Changing a minibinder against an ArnR1-like protein

The target was an ArnR1-like winged helix-turn-helix domain-containing protein from Thermoplasmata.

Target sequence: MADHHVMEKPDLYVVSRLLDRLWRQNGPMLKTRLQVASNINYDVFKKYLVWMTEHGLVRIEDSDDGHERVVLTQKGEQAYAKLINWINEVIHNRAPT

Starting minibinder: SEEIRRRLRRQFNLGMDLFELLGDLDVLRTAIASYDRAVEAAPDVADAELRRMRRRVQRALDEAEQ

Predicted starting complex, target first:
Amino acid sequence: MADHHVMEKPDLYVVSRLLDRLWRQNGPMLKTRLQVASNINYDVFKKYLVWMTEHGLVRIEDSDDGHERVVLTQKGEQAYAKLINWINEVIHNRAPT
Amino acid sequence: SEEIRRRLRRQFNLGMDLFELLGDLDVLRTAIASYDRAVEAAPDVADAELRRMRRRVQRALDEAEQ
Repeated sequence: MADHHVMEKPDLYVVSRLLDRLWRQNGPMLKTRLQVASNINYDVFKKYLVWMTEHGLVRIEDSDDGHERVVLTQKGEQAYAKLINWINEVIHNRAPT
Repeated sequence: SEEIRRRLRRQFNLGMDLFELLGDLDVLRTAIASYDRAVEAAPDVADAELRRMRRRVQRALDEAEQ
């Protein structure tokens, strides 16, 4: 069913958007709320979530209400800071020089 | 100019950091391509530090692609 190890190289812009939503939440975020906030379809979102979990950027929490929540890890915070800076550098380099 | 060198150093450093954190090789390729374009346009951009950084990044890319 799900193709484990199918996630090829992720789009770092998408990763940064997911991390940004989690950073702004400043606490556990409902998985469904994160998916809606990311404005990507569920199949793509699921692949990114698996990839981010495997790389230690987030973890999944079960809560008393039976819903899964996504939590930004310390490594995820570090990756977020680096990604924001990288994307800004790439945007500057897109202008012809 | 020195602003161009500063930007290239930041890209090399960020590329290596992201490679180590995420395993992403395209950030390394992007940093190398930016350096090569800049040096092609203005060869004096390539100071000793930038040449060293390119070598390090290229080595990391080569090893990861084996």

Every structure and outcome here was computed rather than measured, each effect coming from a comparison of predicted interfaces.

We began with p.Asp24Arg + p.Val27Met. The binder's Asp24, in the loop between its first two helices, touched the target's Leu12, while Val27 in helix 2 rested on the target's Trp86. In sum, the prediction was a setback, and the starting design remained the incumbent. The variant could not be placed reliably on the target. Longer side chains may have crowded the interface, but the two changes could not be judged separately.

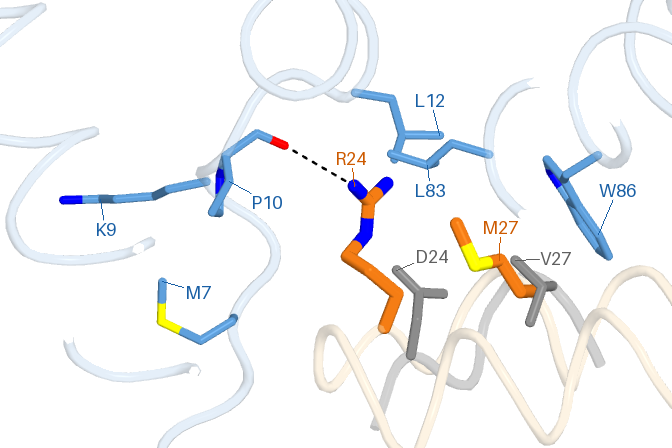
The p.Asp24Arg + p.Val27Met changes near target Pro10, Leu12, Leu83 and Trp86, with old side chains in gray, new ones in orange and target residues in blue. Dashes in these pictures mark polar contacts in a single prediction; the description keeps to bonds found in a majority of the models.

Round two was p.Leu18Ile + p.Val27Gly. Leu18, in helix 1, lay against the target's Lys82, Leu83 and Trp86, sharing that tryptophan with Val27. The modelled interaction lost a great deal of strength against the incumbent, and no dependable binding position emerged. Isoleucine branches closer to the backbone than leucine, and glycine has no side chain, so either could have spoiled the fit around Trp86.

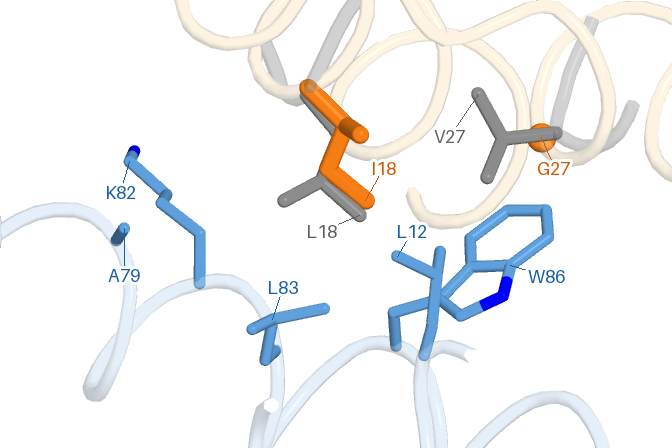
The p.Leu18Ile + p.Val27Gly variant laid onto the earlier pose, with target Lys82, Leu83 and Trp86.

Next came p.Asp26Ser + p.Arg37Glu, both in helix 2. Asp26 formed a salt bridge with the target's Lys9, whereas Arg37 had no lasting contact with the target. With these installed, the design was predicted to be a superior binder, and it became the incumbent. Neither new residue engaged the target, although the binder's Arg7 now reached the target's His92. The salt bridge was evidently dispensable, but the contacts did not explain the gain or say which change earned it.

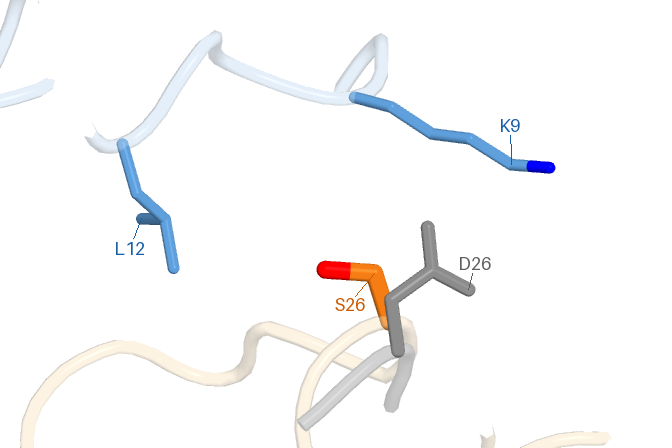
Position 26 in p.Asp26Ser, with target Lys9 and Leu12.

Round four made two changes in helix 1, p.Gln11Asn + p.Leu21Asn. Gln11 touched the target's Glu89 and Asn93. Leu21 leaned on the target's Lys75 and Ala79 and made a backbone hydrogen bond to Lys75. What the pair produced was much weaker predicted binding, with the binder's placement left uncertain. Asparagine has less reach than glutamine and is far more polar than leucine, so either substitution might have been responsible.

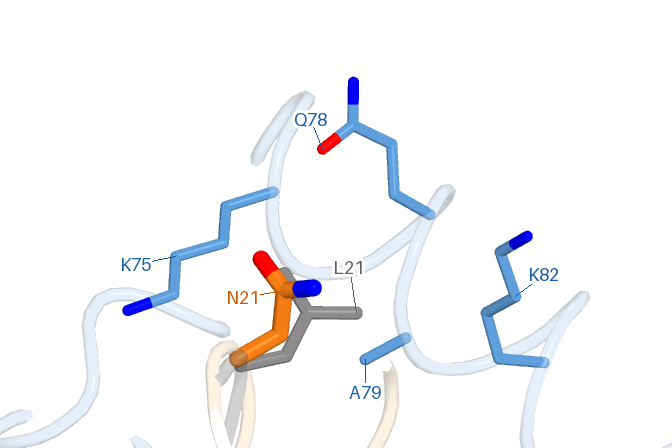
The p.Leu21Asn change laid onto the earlier pose, with target Lys75, Gln78, Ala79 and Lys82.

We then had a single change, p.Leu18Met, at the leucine seated against the target's Lys82, Leu83 and Trp86. Adding it was expected to make binding much weaker, and the complex had no trustworthy arrangement. Methionine is hydrophobic too, but it is unbranched and more flexible. The likely lesson was that this site depended on leucine's shape as well as its greasiness.

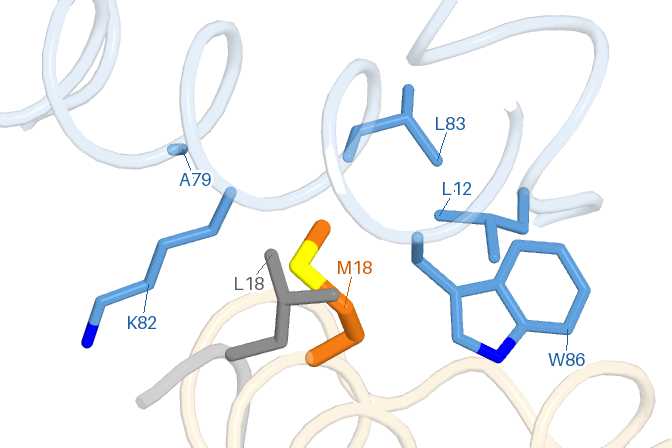
The p.Leu18Met change among target Ala79, Lys82, Leu83 and Trp86.

One helical turn earlier, p.Leu14Phe replaced a leucine that contacted the target's Lys82, Asn85 and Trp86. The computed verdict was a large setback. No convincing complex formed, so there were no new contacts to read. A rigid aromatic ring may have been a poor match for the space that leucine filled along this target helix.

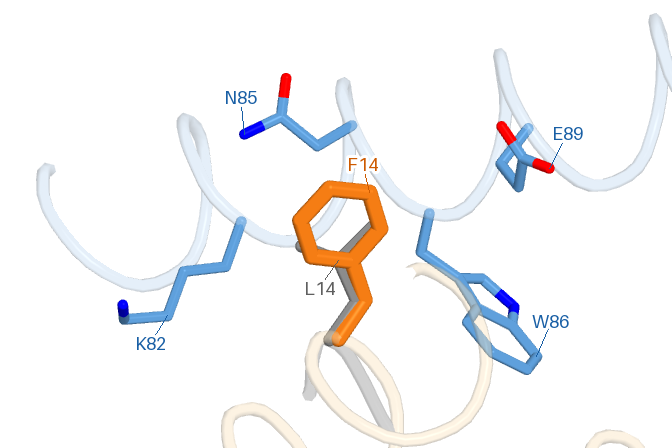
The p.Leu14Phe change beside target Lys82, Asn85, Trp86 and Glu89.

Round seven, p.Leu18Gln, returned to the leucine facing the target's Lys82, Leu83 and Trp86. The predicted interaction fell far below the incumbent's in strength, and the binder found no settled position. Glutamine lacks leucine's forked hydrocarbon tip and would bring a polar amide to a largely nonpolar surface. Together with methionine, it suggested a site particular to leucine.

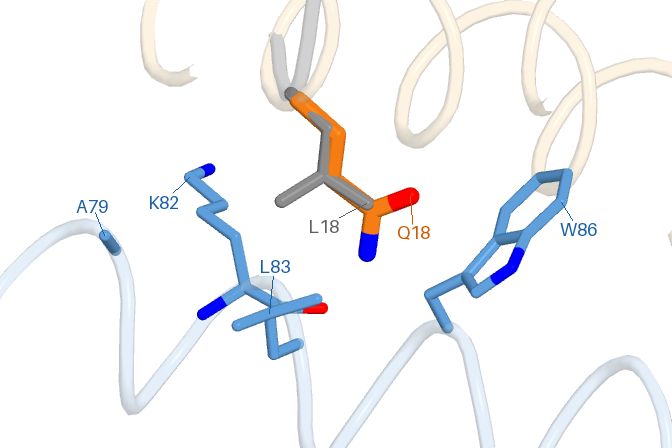
The p.Leu18Gln variant laid onto the earlier pose, with target Ala79, Lys82, Leu83 and Trp86.

Then came p.Ser34Arg, at a helix 2 serine that made no regular contact with the target. With arginine installed, the design was predicted to be a far superior binder, and it took over as the incumbent. Arg34 lay against the target's Val90 and Arg94 and hydrogen-bonded to the backbone of Val90. Meanwhile, the contact from binder Arg7 to His92 and the hydrogen bond from binder Leu21 to Lys75 disappeared. Arginine probably succeeded by spanning a gap that serine could not, and by offering a hydrogen-bond donor near the end of a target helix, where backbone carbonyls often lack partners.

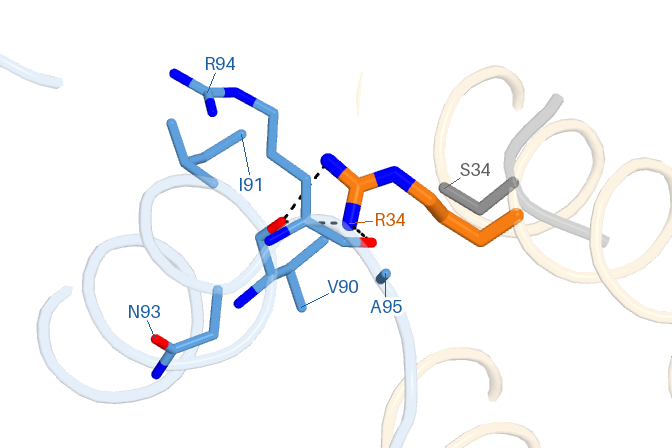
The p.Ser34Arg change with target Val90, Ile91, Asn93 and Arg94.

Round nine, p.Arg34Trp, replaced that same arginine, with its hydrogen bond to Val90 and its contacts with Val90 and Arg94. The result was much weaker modelled binding. Trp34 touched the target's Val90, Asn93 and Arg94, but made no hydrogen bond to Val90, and the binder's Gln11 lost touch with that valine. Binder Arg7 regained His92, adding a hydrogen bond to its backbone, and Leu21 recovered its bond to Lys75, yet these did not compensate. I would infer that position 34 needed arginine's polar tip and flexible reach more than sheer bulk.

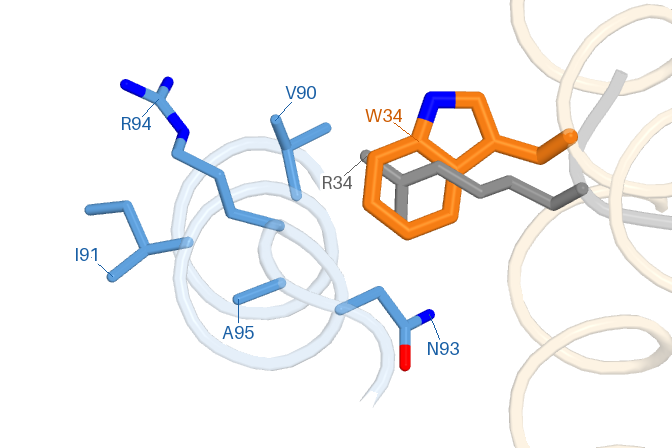
The p.Arg34Trp change with target Val90, Ile91, Asn93 and Arg94.

Round ten combined p.Leu14Gly + p.Leu22Glu. Leu14 sat along the target helix at Trp86. Leu22, at the end of helix 1, nestled against the target's Trp51, Leu57 and Leu83 and made a backbone hydrogen bond to His55. Adding both changes was expected to weaken binding greatly, and the variant could not be docked with any certainty. Glycine removed a hydrophobic side chain and glutamate put a charge where a nonpolar pocket had been filled, so either was a plausible cause.

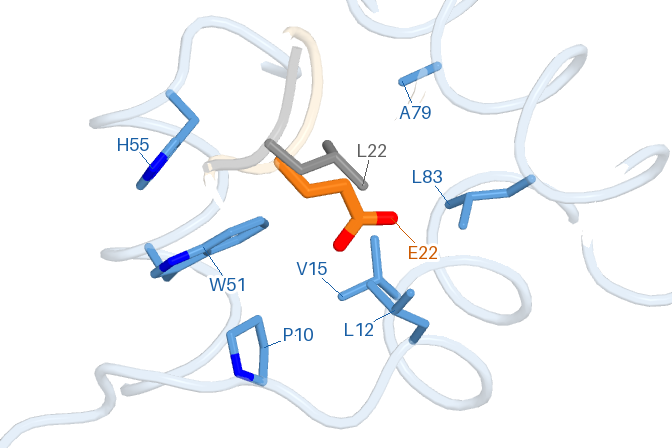
The p.Leu22Glu change laid onto the earlier pose, with target Leu12, Trp51, His55 and Leu83.

Next was p.Leu25Glu, at the start of helix 2, where the leucine did not consistently meet the target. The prediction amounted to a neutral change, and the incumbent stayed. Glu25 formed a salt bridge with the target's Lys9 and binder Leu21 regained its hydrogen bond to Lys75, while binder Asp24 lost contact with Leu12. An ion pair at an exposed edge competes with water, which may be why this one brought no net benefit.

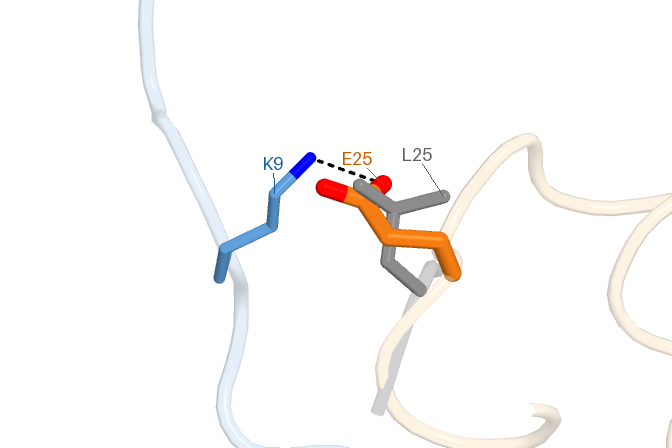
The p.Leu25Glu change with target Lys9.

In round twelve, p.Asp24Ile altered the loop aspartate that touched the target's Leu12. The computed interaction was far weaker than the incumbent's, with no credible placement of the binder. A hydrophobic residue might have seemed a natural partner for leucine, but aspartate often stabilizes turns and the starts of helices. Losing such a role would fit both this result and the earlier variant containing Arg24, although the contacts could not confirm it.

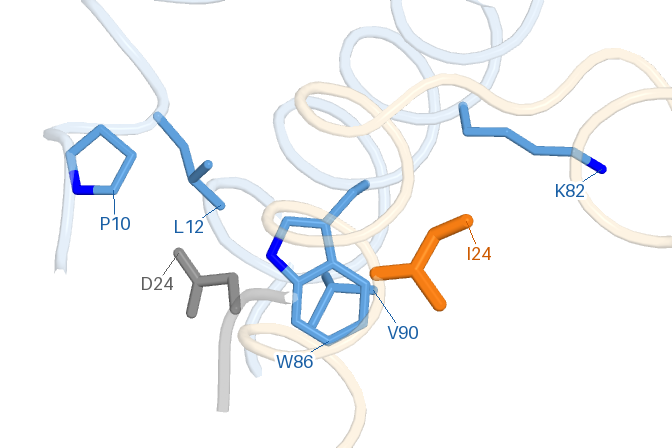
The p.Asp24Ile variant laid onto the earlier pose, with target Pro10, Leu12 and Trp86.

Round thirteen was p.Leu14Lys, again at the leucine lying beside the target's Trp86. With lysine installed, the design was predicted to be a far inferior binder, and its position on the target was unresolved. The change put a positive charge close to the target's Lys82 and removed a compact hydrophobic group. As with phenylalanine, the simplest reading was that the replacement could not reproduce leucine's fit.

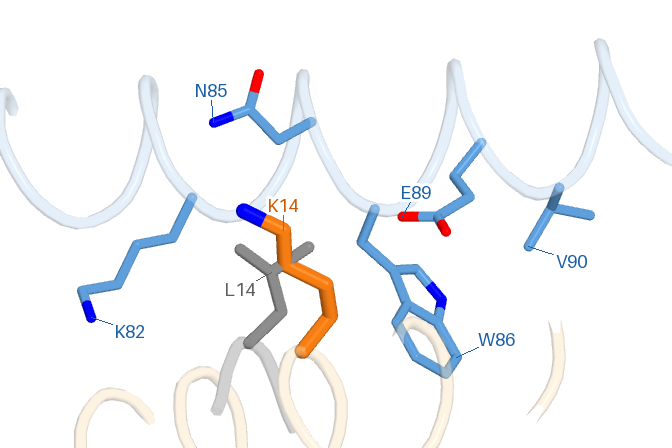
The p.Leu14Lys change beside target Lys82, Asn85, Trp86 and Glu89.

We moved on to p.Leu22Tyr + p.Val27Ala. Leu22 occupied the pocket made by the target's Trp51, Leu57 and Leu83, and Val27 touched its Trp86. These changes produced much weaker predicted binding. The binder adopted a different pose, in which Tyr22 had no stable partner on the target and Ala27 met the target's Trp23. Tyrosine may have been too large for the pocket, or alanine too small to cover Trp86, and this round could not distinguish the two.

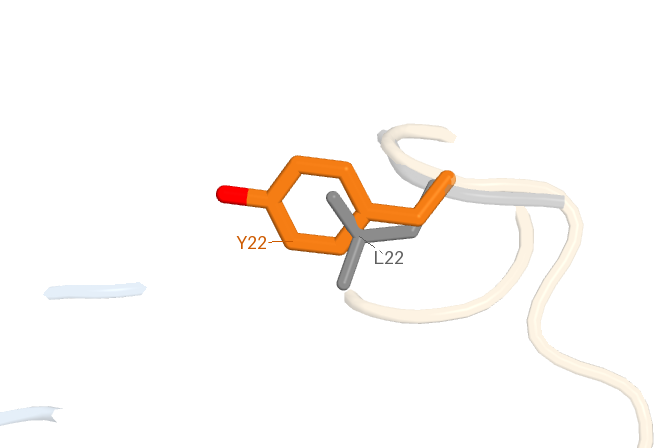
The p.Leu22Tyr change, with the old binder laid onto the new pose and no target residue close enough to draw.

Round fifteen, p.Arg29Gln, concerned a helix 2 arginine whose positive charge lay near that of the target's Lys9. Adding glutamine was expected to leave binding about the same, so the incumbent was kept. Gln29 made no persistent contact with the target. Any repulsion it relieved was probably small, in keeping with the earlier signs that charges near Lys9 mattered little.

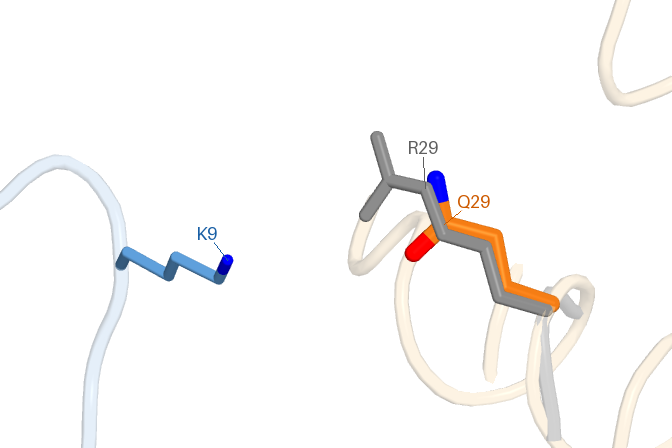
The p.Arg29Gln change with target Lys9.

Round sixteen was p.Ile4Leu, near the start of helix 1, where the isoleucine only grazed the target's Thr97. The computed verdict was an improvement, and the variant became the incumbent. Leu4 itself stayed clear of the target, while binder Leu21 recovered its backbone hydrogen bond to Lys75. That bond had also returned in variants that did not improve, so the contacts did not really explain the gain. Leucine suits helices better than isoleucine does, which may have helped indirectly.

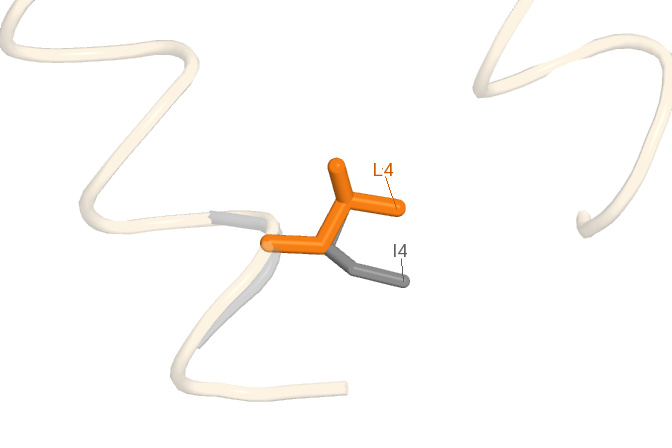
The p.Ile4Leu change, with the old binder laid onto the new pose and no target residue close enough to draw.

That left the best design overall, carrying p.Ile4Leu + p.Asp26Ser + p.Ser34Arg + p.Arg37Glu. Its interface was confidently modelled, and it was predicted to bind far better than the starting design.

Final minibinder: SEELRRRLRRQFNLGMDLFELLGDLSVLRTAIARYDEAVEAAPDVADAELRRMRRRVQRALDEAEQ

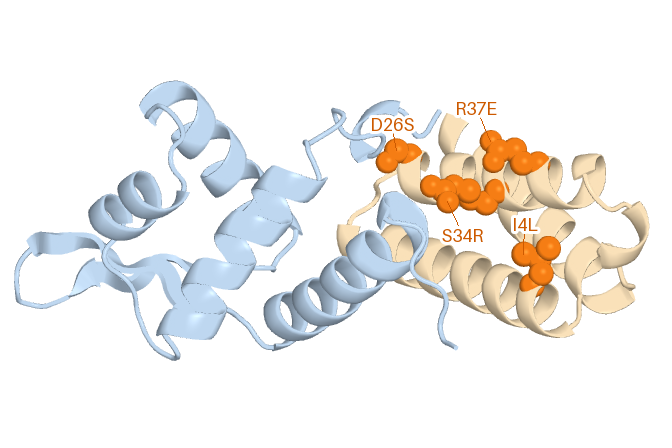
The whole final complex, with the target in pale blue, the binder in pale orange and side chains that differ from the start as orange spheres.

So what did this target want? The predictions favored a row of leucines along binder helix 1: Leu14 against the target's Asn85 and Trp86, Leu18 against Lys82, Leu83 and Trp86, Leu21 against Lys75, Gln78 and Ala79, and Leu22 against Trp51, Leu57 and Leu83. The case was clearest at positions 14 and 18, where even single hydrophobic substitutions fared badly. Leu21 and Leu22, like Val27 on the target's Trp86, were only changed in pairs, so their individual importance was less certain.

Around that core, the predictions favored keeping aspartate at loop position 24 and placing arginine at 34, where it could hydrogen-bond to the backbone of the target's Val90. The binder's Arg10 and Asp17 kept their salt bridges to Glu89 and Lys82, and Thr30 stayed on Trp86, though none was tested. Leu4, and Ser26 with Glu37, were favored for reasons that remained unclear. Tuning charges around the target's Lys9 offered little on its own. What the predictions argued against was reshaping the core leucines or making them polar, putting isoleucine at loop position 24, and trading the arginine at 34 for aromatic bulk.